The binding site on this PIN domain-containing protein, from the Patescibacteria group, poses a problem of mixed chemistry. Aliphatic side chains, which favor burial, lie among acids, amides and hydroxyls, which need new hydrogen-bond partners when water is displaced. A binder, here a nanobody of 117 residues, must accommodate both.

Target sequence: MRIFVDSDVVVSSFLSQLGAAHFLLSITSIQIFISSLSKKGLETVIKRLGIGSDMLTTLIKNNLEVAILSESLSEIKESFKQYVLDENDAHILAGAKAAKANFLITYNVKDFKIEKIKQDLGILALTPGNFLQYLRSIE

Starting nanobody: QLQLVESGGGLVQAGGSMRLSCAASGSFTNYVDGWHRQAPGKQRELVAAIHTGNADYDDSVKGRFTISRDNTKNTVYLQMNSLKVEDTAVYYCARISLNPVIAGEYWGQGTQVTVSS

Predicted starting complex, target first:
Amino acid sequence: MRIFVDSDVVVSSFLSQLGAAHFLLSITSIQIFISSLSKKGLETVIKRLGIGSDMLTTLIKNNLEVAILSESLSEIKESFKQYVLDENDAHILAGAKAAKANFLITYNVKDFKIEKIKQDLGILALTPGNFLQYLRSIE
Amino acid sequence: QLQLVESGGGLVQAGGSMRLSCAASGSFTNYVDGWHRQAPGKQRELVAAIHTGNADYDDSVKGRFTISRDNTKNTVYLQMNSLKVEDTAVYYCARISLNPVIAGEYWGQGTQVTVSS
């Protein structure tokens, strides 16, 4: 099972060790991805917030895989803008596809055209909490 | 364009309470909100941060301060209880973009909080 996590999930996991996002990112039986572009953005946010710079490095070393985005931003927007309300979010779908993800995990489900993503890409967009409920339902 | 406007600062006695507000204007879809403070002669430090209902606090304010967000008003709050003289500082709200395509970090002008003994 392969999941792609939006940067909001990663930051949320740093802000709360008791929340769904933190628990999700600790699961070792699933492959969890971010994109190379998301990684750069997360590094900036962590630096500006002053939260432990080692938290992201440790998470990537132990729990996250990085899917490389090699296309230009304009190519990504052209290919994926149809799946999002704001074309500046198109890179999230590009990352999920590059990771060959079954799921996109985000708190901002409303920012995505969920039915079109499911129909065209076979990717299910869920919140961290709803994804954990799904995992319980199949055990 | 995103603009942040703080309000609610002022003079308060030690042991008192105060609520700071940070009203945001403009459109921005994915960001982390925070309150920072700068005491005289000290560097600016993070007080609290919030994203999607998850919050973290500097140890010096844990249990006394609460950060919250009202998405319908696009407003972030800092509730400060049991105030101490050492909480005296200029308080700044900040928003930092999580979207690497939209580089941005936004700060308010700051509001003075003075705690008298």

All structures and binding outcomes here are computed predictions, not laboratory measurements. Residues are numbered sequentially along each chain, without an antibody numbering scheme.

In the starting model, the nanobody's third binding loop, CDR3, spans the target's aliphatic residues Val11, Leu37, Val45 and Leu49 and its polar cluster of Asn88, Asp89 and His91. CDR2 meets target Asp8, Ser12, Leu15, Ser16 and Tyr107, while CDR1 rests against target Leu49. Each round modifies the reference, meaning the best design so far.

## Round 1: Ile102 to Leu

Carrying Ile102 to Leu, the binder is predicted to attach about as firmly as before. Either isomer at this CDR3 position lies against target Asn88, so the placement of the branch appears unimportant. The starting design remains the reference.

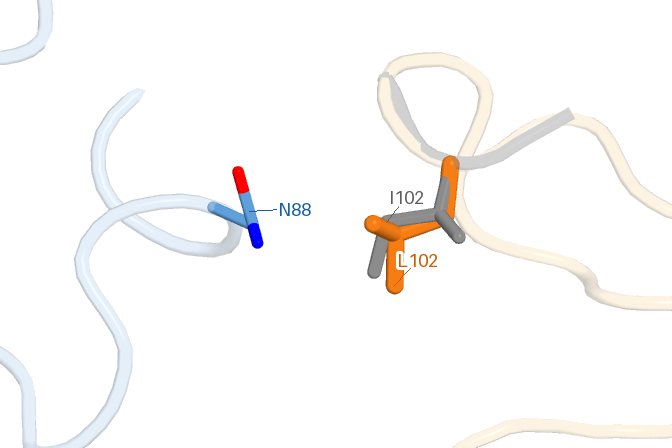
Binder Ile102 to Leu beside target Asn88, with the old side chain gray, the new one orange and target residues blue. Here and below, any dashes link polar atoms that lie close in one sampled model; the description keeps to bonds found in a majority of the models.

## Round 2: Pro100 to Phe

Changing Pro100 to Phe in CDR3 seems neutral for modelled binding. Proline contacts target Leu37 and His91, whereas the larger ring reaches Ser7, Leu37, Ser38, Gly41 and Leu42. Binder Asn99 also loses its hydrogen bond to target His91, so gains and losses may cancel. Proline stays.

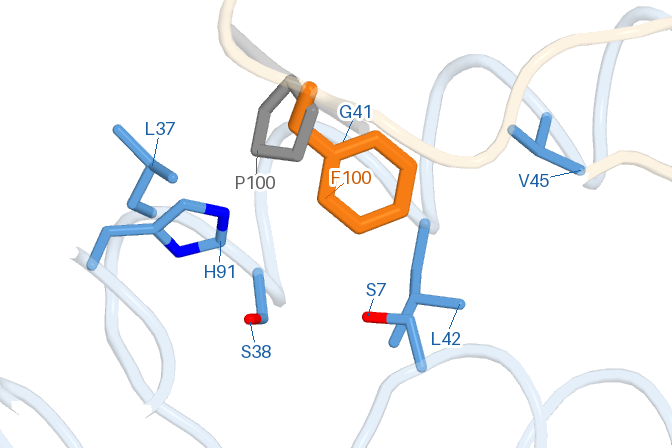
Binder Pro100 to Phe among target residues including Ser7, Leu37, Gly41 and His91.

## Round 3: Thr29 to Tyr

Against the reference, the Thr29 to Tyr variant ties on predicted affinity. This CDR1 threonine only grazes target Asp89, and tyrosine finds no stable partner. With little apparently lost or gained, the change is set aside.

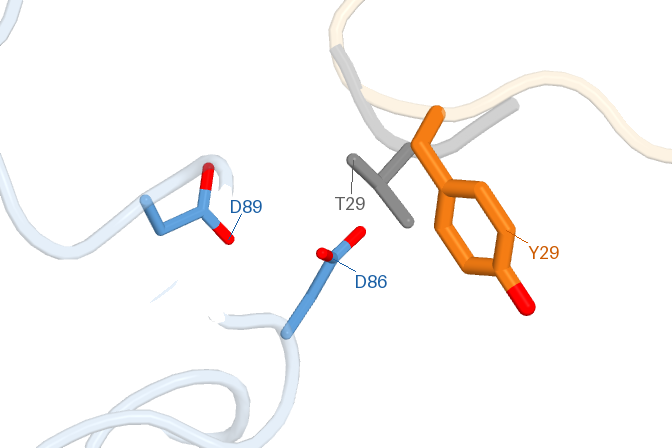
Binder Thr29 to Tyr, shown with target Asp86 and Asp89.

## Round 4: Val32 to Leu and Asn99 to Lys

With Val32 to Leu and Asn99 to Lys, the binder is expected to attach far less firmly. In CDR1, residue 32 still meets target Leu49. In CDR3, asparagine's hydrogen bonds to target Asp89, His91 and the Asn88 backbone give way to a lysine salt bridge with Asp86 and packing against Asn88. The lost network is a plausible cause, although this pair cannot separate the two changes. Neither is kept.

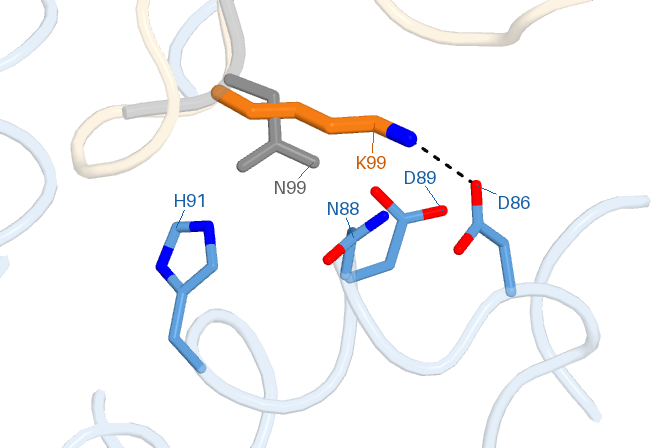
Binder Asn99 to Lys with target Asp86, Asn88, Asp89 and His91.

## Round 5: Ala55 to Val

Ala55 to Val appears to leave computed binding about where it was. Both side chains merely brush target Leu15, so the added bulk in CDR2 probably buries little surface. The reference stands.

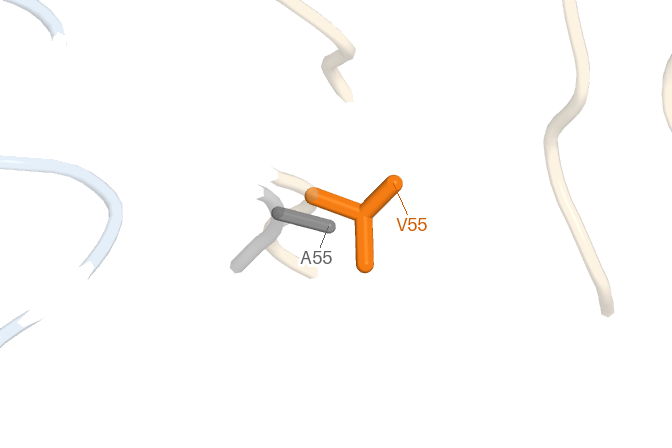
Binder Ala55 to Val, with no target residue near enough to be drawn.

## Round 6: Ile96 to Leu

Compared with the reference, Ile96 to Leu is level in predicted affinity. This CDR3 isoleucine lies against target Val45, Arg48 and Leu49, and leucine gives up the Val45 contact. The remaining nonpolar packing seems sufficient, but without a gain, isoleucine is retained.

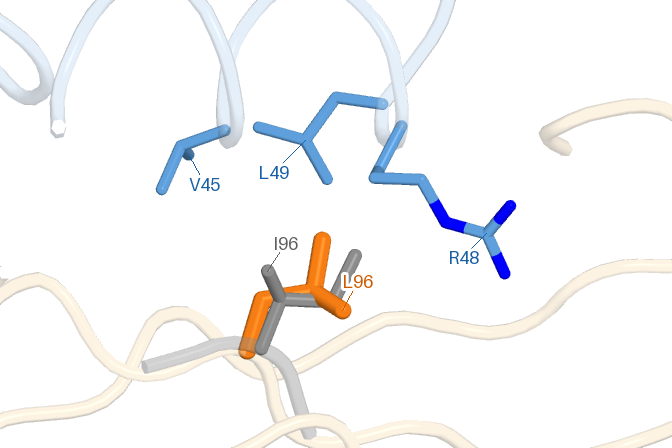
Binder Ile96 to Leu with target Val45, Arg48 and Leu49.

## Round 7: Asn30 to Ser

Bearing Asn30 to Ser, the binder is predicted to hold with similar firmness. The CDR1 asparagine has only glancing contact with target Asp6, Asp8 and Asn108, and the shorter serine only with Asn108. Such marginal contacts presumably contribute little, and asparagine remains.

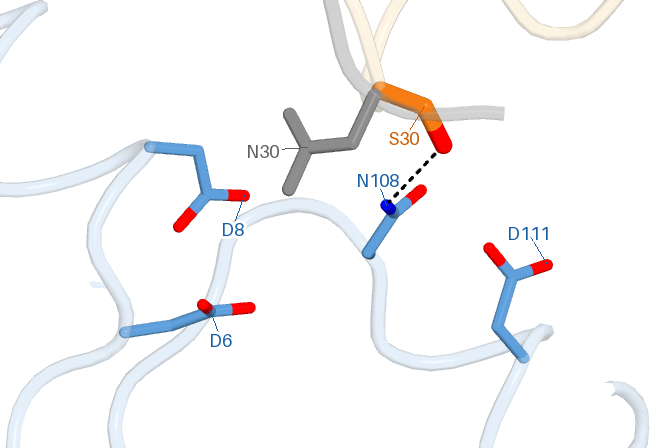
Binder Asn30 to Ser with target Asp6, Asp8, Asn108 and Asp111.

## Round 8: Asn54 to Asp

Asn54 to Asp seems to help modelled binding. The CDR2 asparagine hydrogen-bonds to target Ser12 and rests on Ser16; aspartate, similar in shape but negatively charged, keeps only the Ser16 contact. These contacts do not explain the improvement. The Asp54 design becomes the reference.

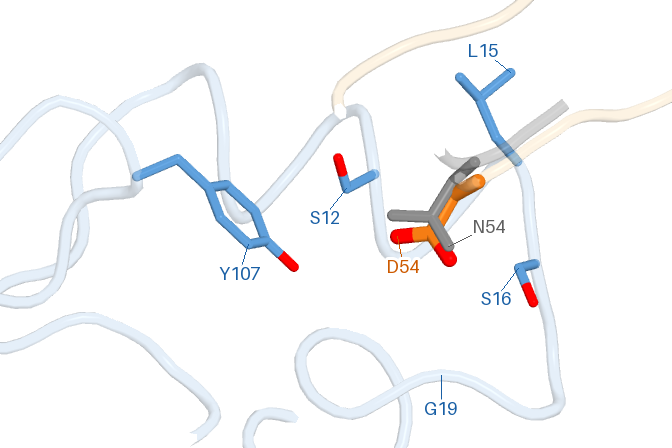
Binder Asn54 to Asp with target Ser12, Leu15, Ser16, Gly19 and Tyr107.

## Round 9: Asn99 to Tyr

Against the reference, the Asn99 to Tyr variant loses heavily on predicted affinity. Tyrosine lies against target Asn88 and Asp89 but makes none of asparagine's hydrogen bonds, and binder Val101 loses contact with target Asn88 and His91. The ring apparently cannot reproduce the small amide's arrangement of donor and acceptor. The change is discarded.

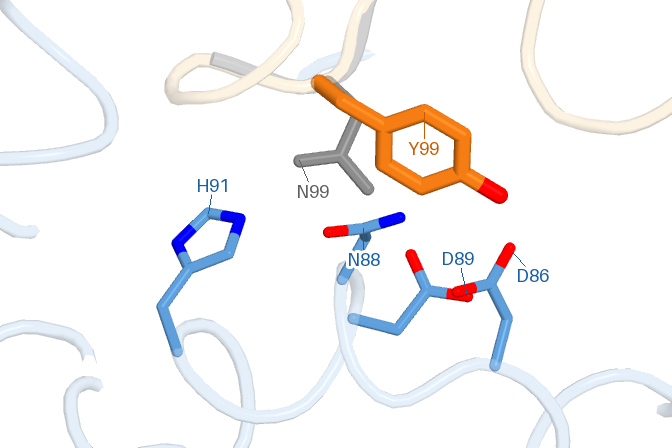
Binder Asn99 to Tyr with target Asp86, Asn88, Asp89 and His91.

## Round 10: Ala55 to Tyr and Glu105 to Gly

Carrying Ala55 to Tyr and Glu105 to Gly, the binder is expected to attach about equally well. Residue 55 still only skims target Leu15. Glycine removes the CDR3 salt bridge and packing with target Arg48, but the backbone of binder Gly104 gains a hydrogen bond to that arginine, perhaps compensating. Target Ser12 also switches its hydrogen bond from binder Thr52 to Asp54. Neither change is adopted.

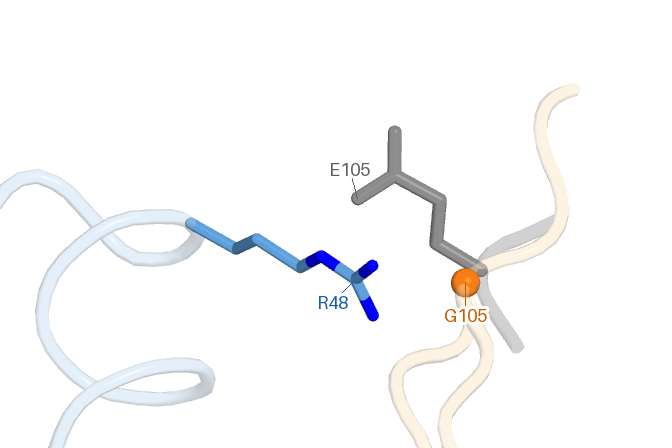
Binder Glu105 to Gly beside target Arg48.

## Round 11: Leu98 to Glu

Leu98 to Glu looks neutral for computed binding. The CDR3 leucine contacts target Asp8, Val11 and Val45. Glutamate contacts Ser7, Asp8 and Val11 and hydrogen-bonds to the Asp8 backbone, but brings like charges together. That cost may be offset by the new bond and by gains elsewhere: binder His51 meets target Val11, binder Pro100 meets target Gly41, and binder Asp54 bonds to target Ser12. Leucine stays.

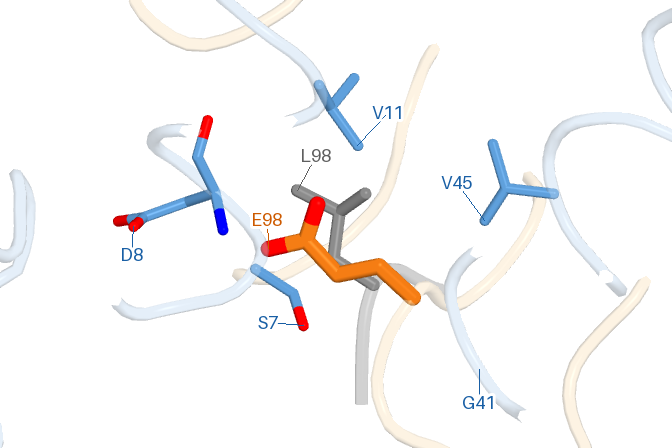
Binder Leu98 to Glu with target Ser7, Asp8, Val11, Gly41 and Val45.

## Round 12: Asp54 to Arg and Ile102 to His

Set against the reference, the variant with Asp54 to Arg and Ile102 to His loses on predicted affinity. Arginine keeps the contact with target Ser16 and hydrogen-bonds to Ser12, while histidine scarcely reaches target Asn88. Either the charge reversal or the weakened packing could be responsible, and both changes are dropped.

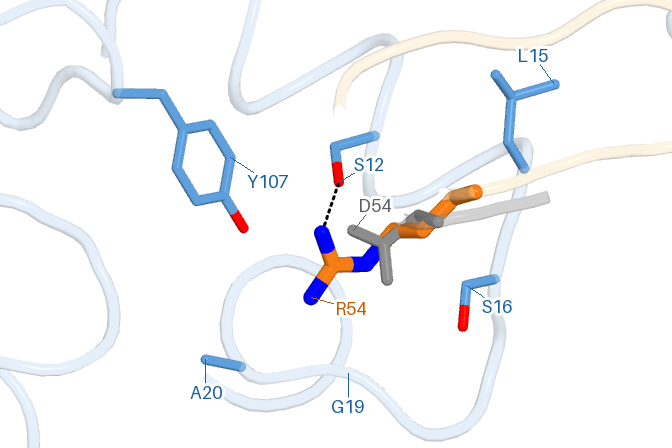
Binder Asp54 to Arg among target residues including Ser12, Ser16 and Tyr107.

## Round 13: His51 to Tyr and Ile102 to Thr

With His51 to Tyr and Ile102 to Thr, the binder is predicted to attach more firmly. The CDR2 histidine simply rests on target Asp8. Tyrosine, whose hydroxyl can both donate and accept, adds hydrogen bonds to Asp8 and Asn108 and packing against Tyr107. Threonine preserves the contact with target Asn88.

Elsewhere, binder Pro100 reaches target Gly41, and binder Asp54 replaces Thr52 in bonding to target Ser12. The tyrosine offers the most visible explanation, but its effect is not isolated. Both changes enter the reference.

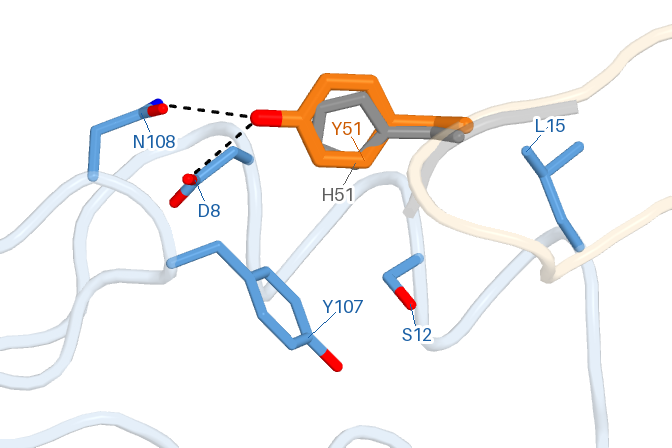
Binder His51 to Tyr with target Asp8, Ser12, Leu15, Tyr107 and Asn108.

## Round 14: Asn99 to Gly

Asn99 to Gly seems to hurt modelled binding severely. Glycine loses the hydrogen-bond network and only grazes target His91, while binder Pro100 leaves target Gly41. New hydrogen bonds from binder Thr29 and Asn30 to target Asp111 and Asp89, respectively, do not compensate, nor does packing of binder Leu46 against target Leu49. Since both larger and smaller replacements fare badly, the amide itself probably matters. Asparagine is retained.

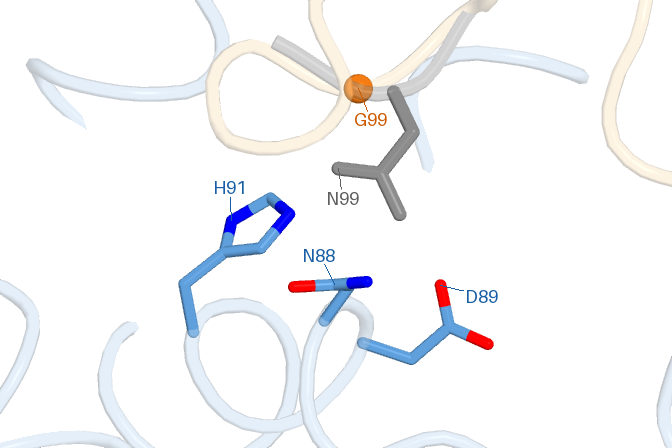
Binder Asn99 to Gly with target Asn88, Asp89 and His91.

## Round 15: Leu98 to Ile

Against the reference, the Leu98 to Ile variant ties on computed affinity. Isoleucine keeps the contacts with target Asp8, Val11 and Val45 and adds Ser7. As with glutamate, the position appears tolerant, and the reference is unchanged.

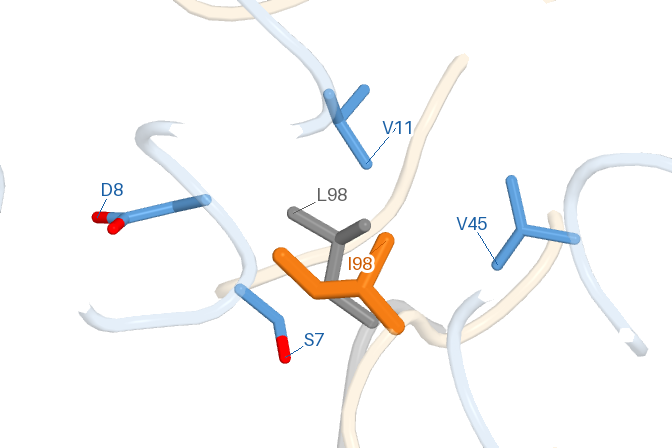
Binder Leu98 to Ile with target Ser7, Asp8, Val11 and Val45.

## Round 16: Asp56 to Lys

Carrying Asp56 to Lys, the binder is expected to attach more firmly. The CDR2 aspartate contacts target Leu15, whereas lysine also extends to target Ile51. Its methylene chain probably suits these aliphatic residues better than a short carboxylate does, although the reversed charge may also contribute. Lys56 joins the reference.

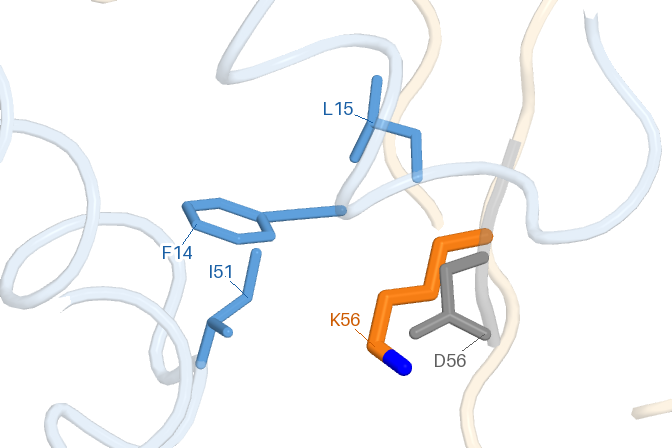
Binder Asp56 to Lys with target Phe14, Leu15 and Ile51.

## Round 17: Val32 to Ala and Tyr51 to His

Together, Val32 to Ala and Tyr51 to His appear to weaken predicted binding. Alanine still meets target Leu49. Histidine rests on target Asp8 but gives up the hydrogen bonds to Asp8 and Asn108 and the Tyr107 contact. Binder Pro100 leaves target Gly41, and binder Thr52 regains its bond to target Ser12. This supports a role for the tyrosine, though the smaller alanine may share the blame. Neither change is kept.

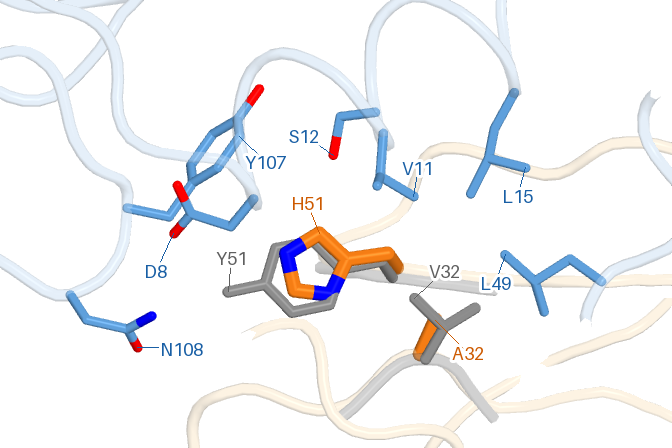
Binder Tyr51 to His and Val32 to Ala among target residues including Asp8, Leu49, Tyr107 and Asn108.

## The resulting design

The best design combines His51 to Tyr, Asn54 to Asp, Asp56 to Lys and Ile102 to Thr, and is predicted to bind far better than the starting nanobody, with a confidently modelled interface.

Final sequence: QLQLVESGGGLVQAGGSMRLSCAASGSFTNYVDGWHRQAPGKQRELVAAIYTGDAKYDDSVKGRFTISRDNTKNTVYLQMNSLKVEDTAVYYCARISLNPVTAGEYWGQGTQVTVSS

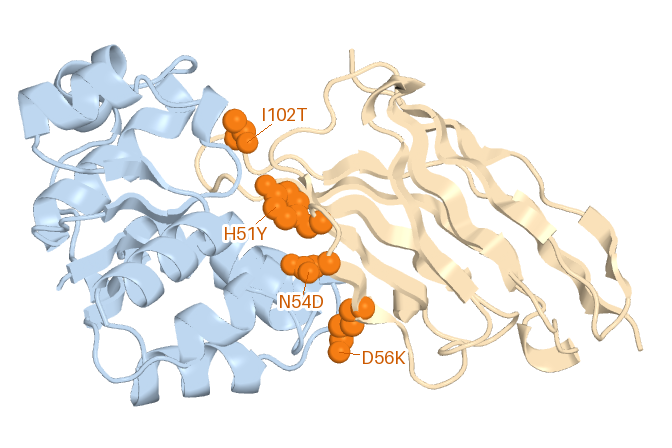
The final complex, with the target pale blue, the binder pale orange and side chains that differ from the start as orange spheres.

The predictions favor, above all, asparagine at binder position 99, bonded to target Asp89, His91 and the Asn88 backbone. Around it, binder Val32, Ile96, Leu98, Pro100 and Val101 supply nonpolar packing, with some latitude at 96, 98 and 100. In CDR2 they favor aspartate at 54, lysine at 56 reaching target Leu15 and Ile51, and tyrosine at 51 bonded to target Asp8 and Asn108, the last introduced together with threonine at binder position 102.

The changes tried at binder positions 29, 30 and 55 offer no predicted gain, and the salt bridge from binder Glu105 appears replaceable in the one pairing tested. The predictions disfavor binder Arg54 combined with His102, and Ala32 combined with His51. Most of all they argue against replacing Asn99, since every variant lacking it is modelled to bind far worse.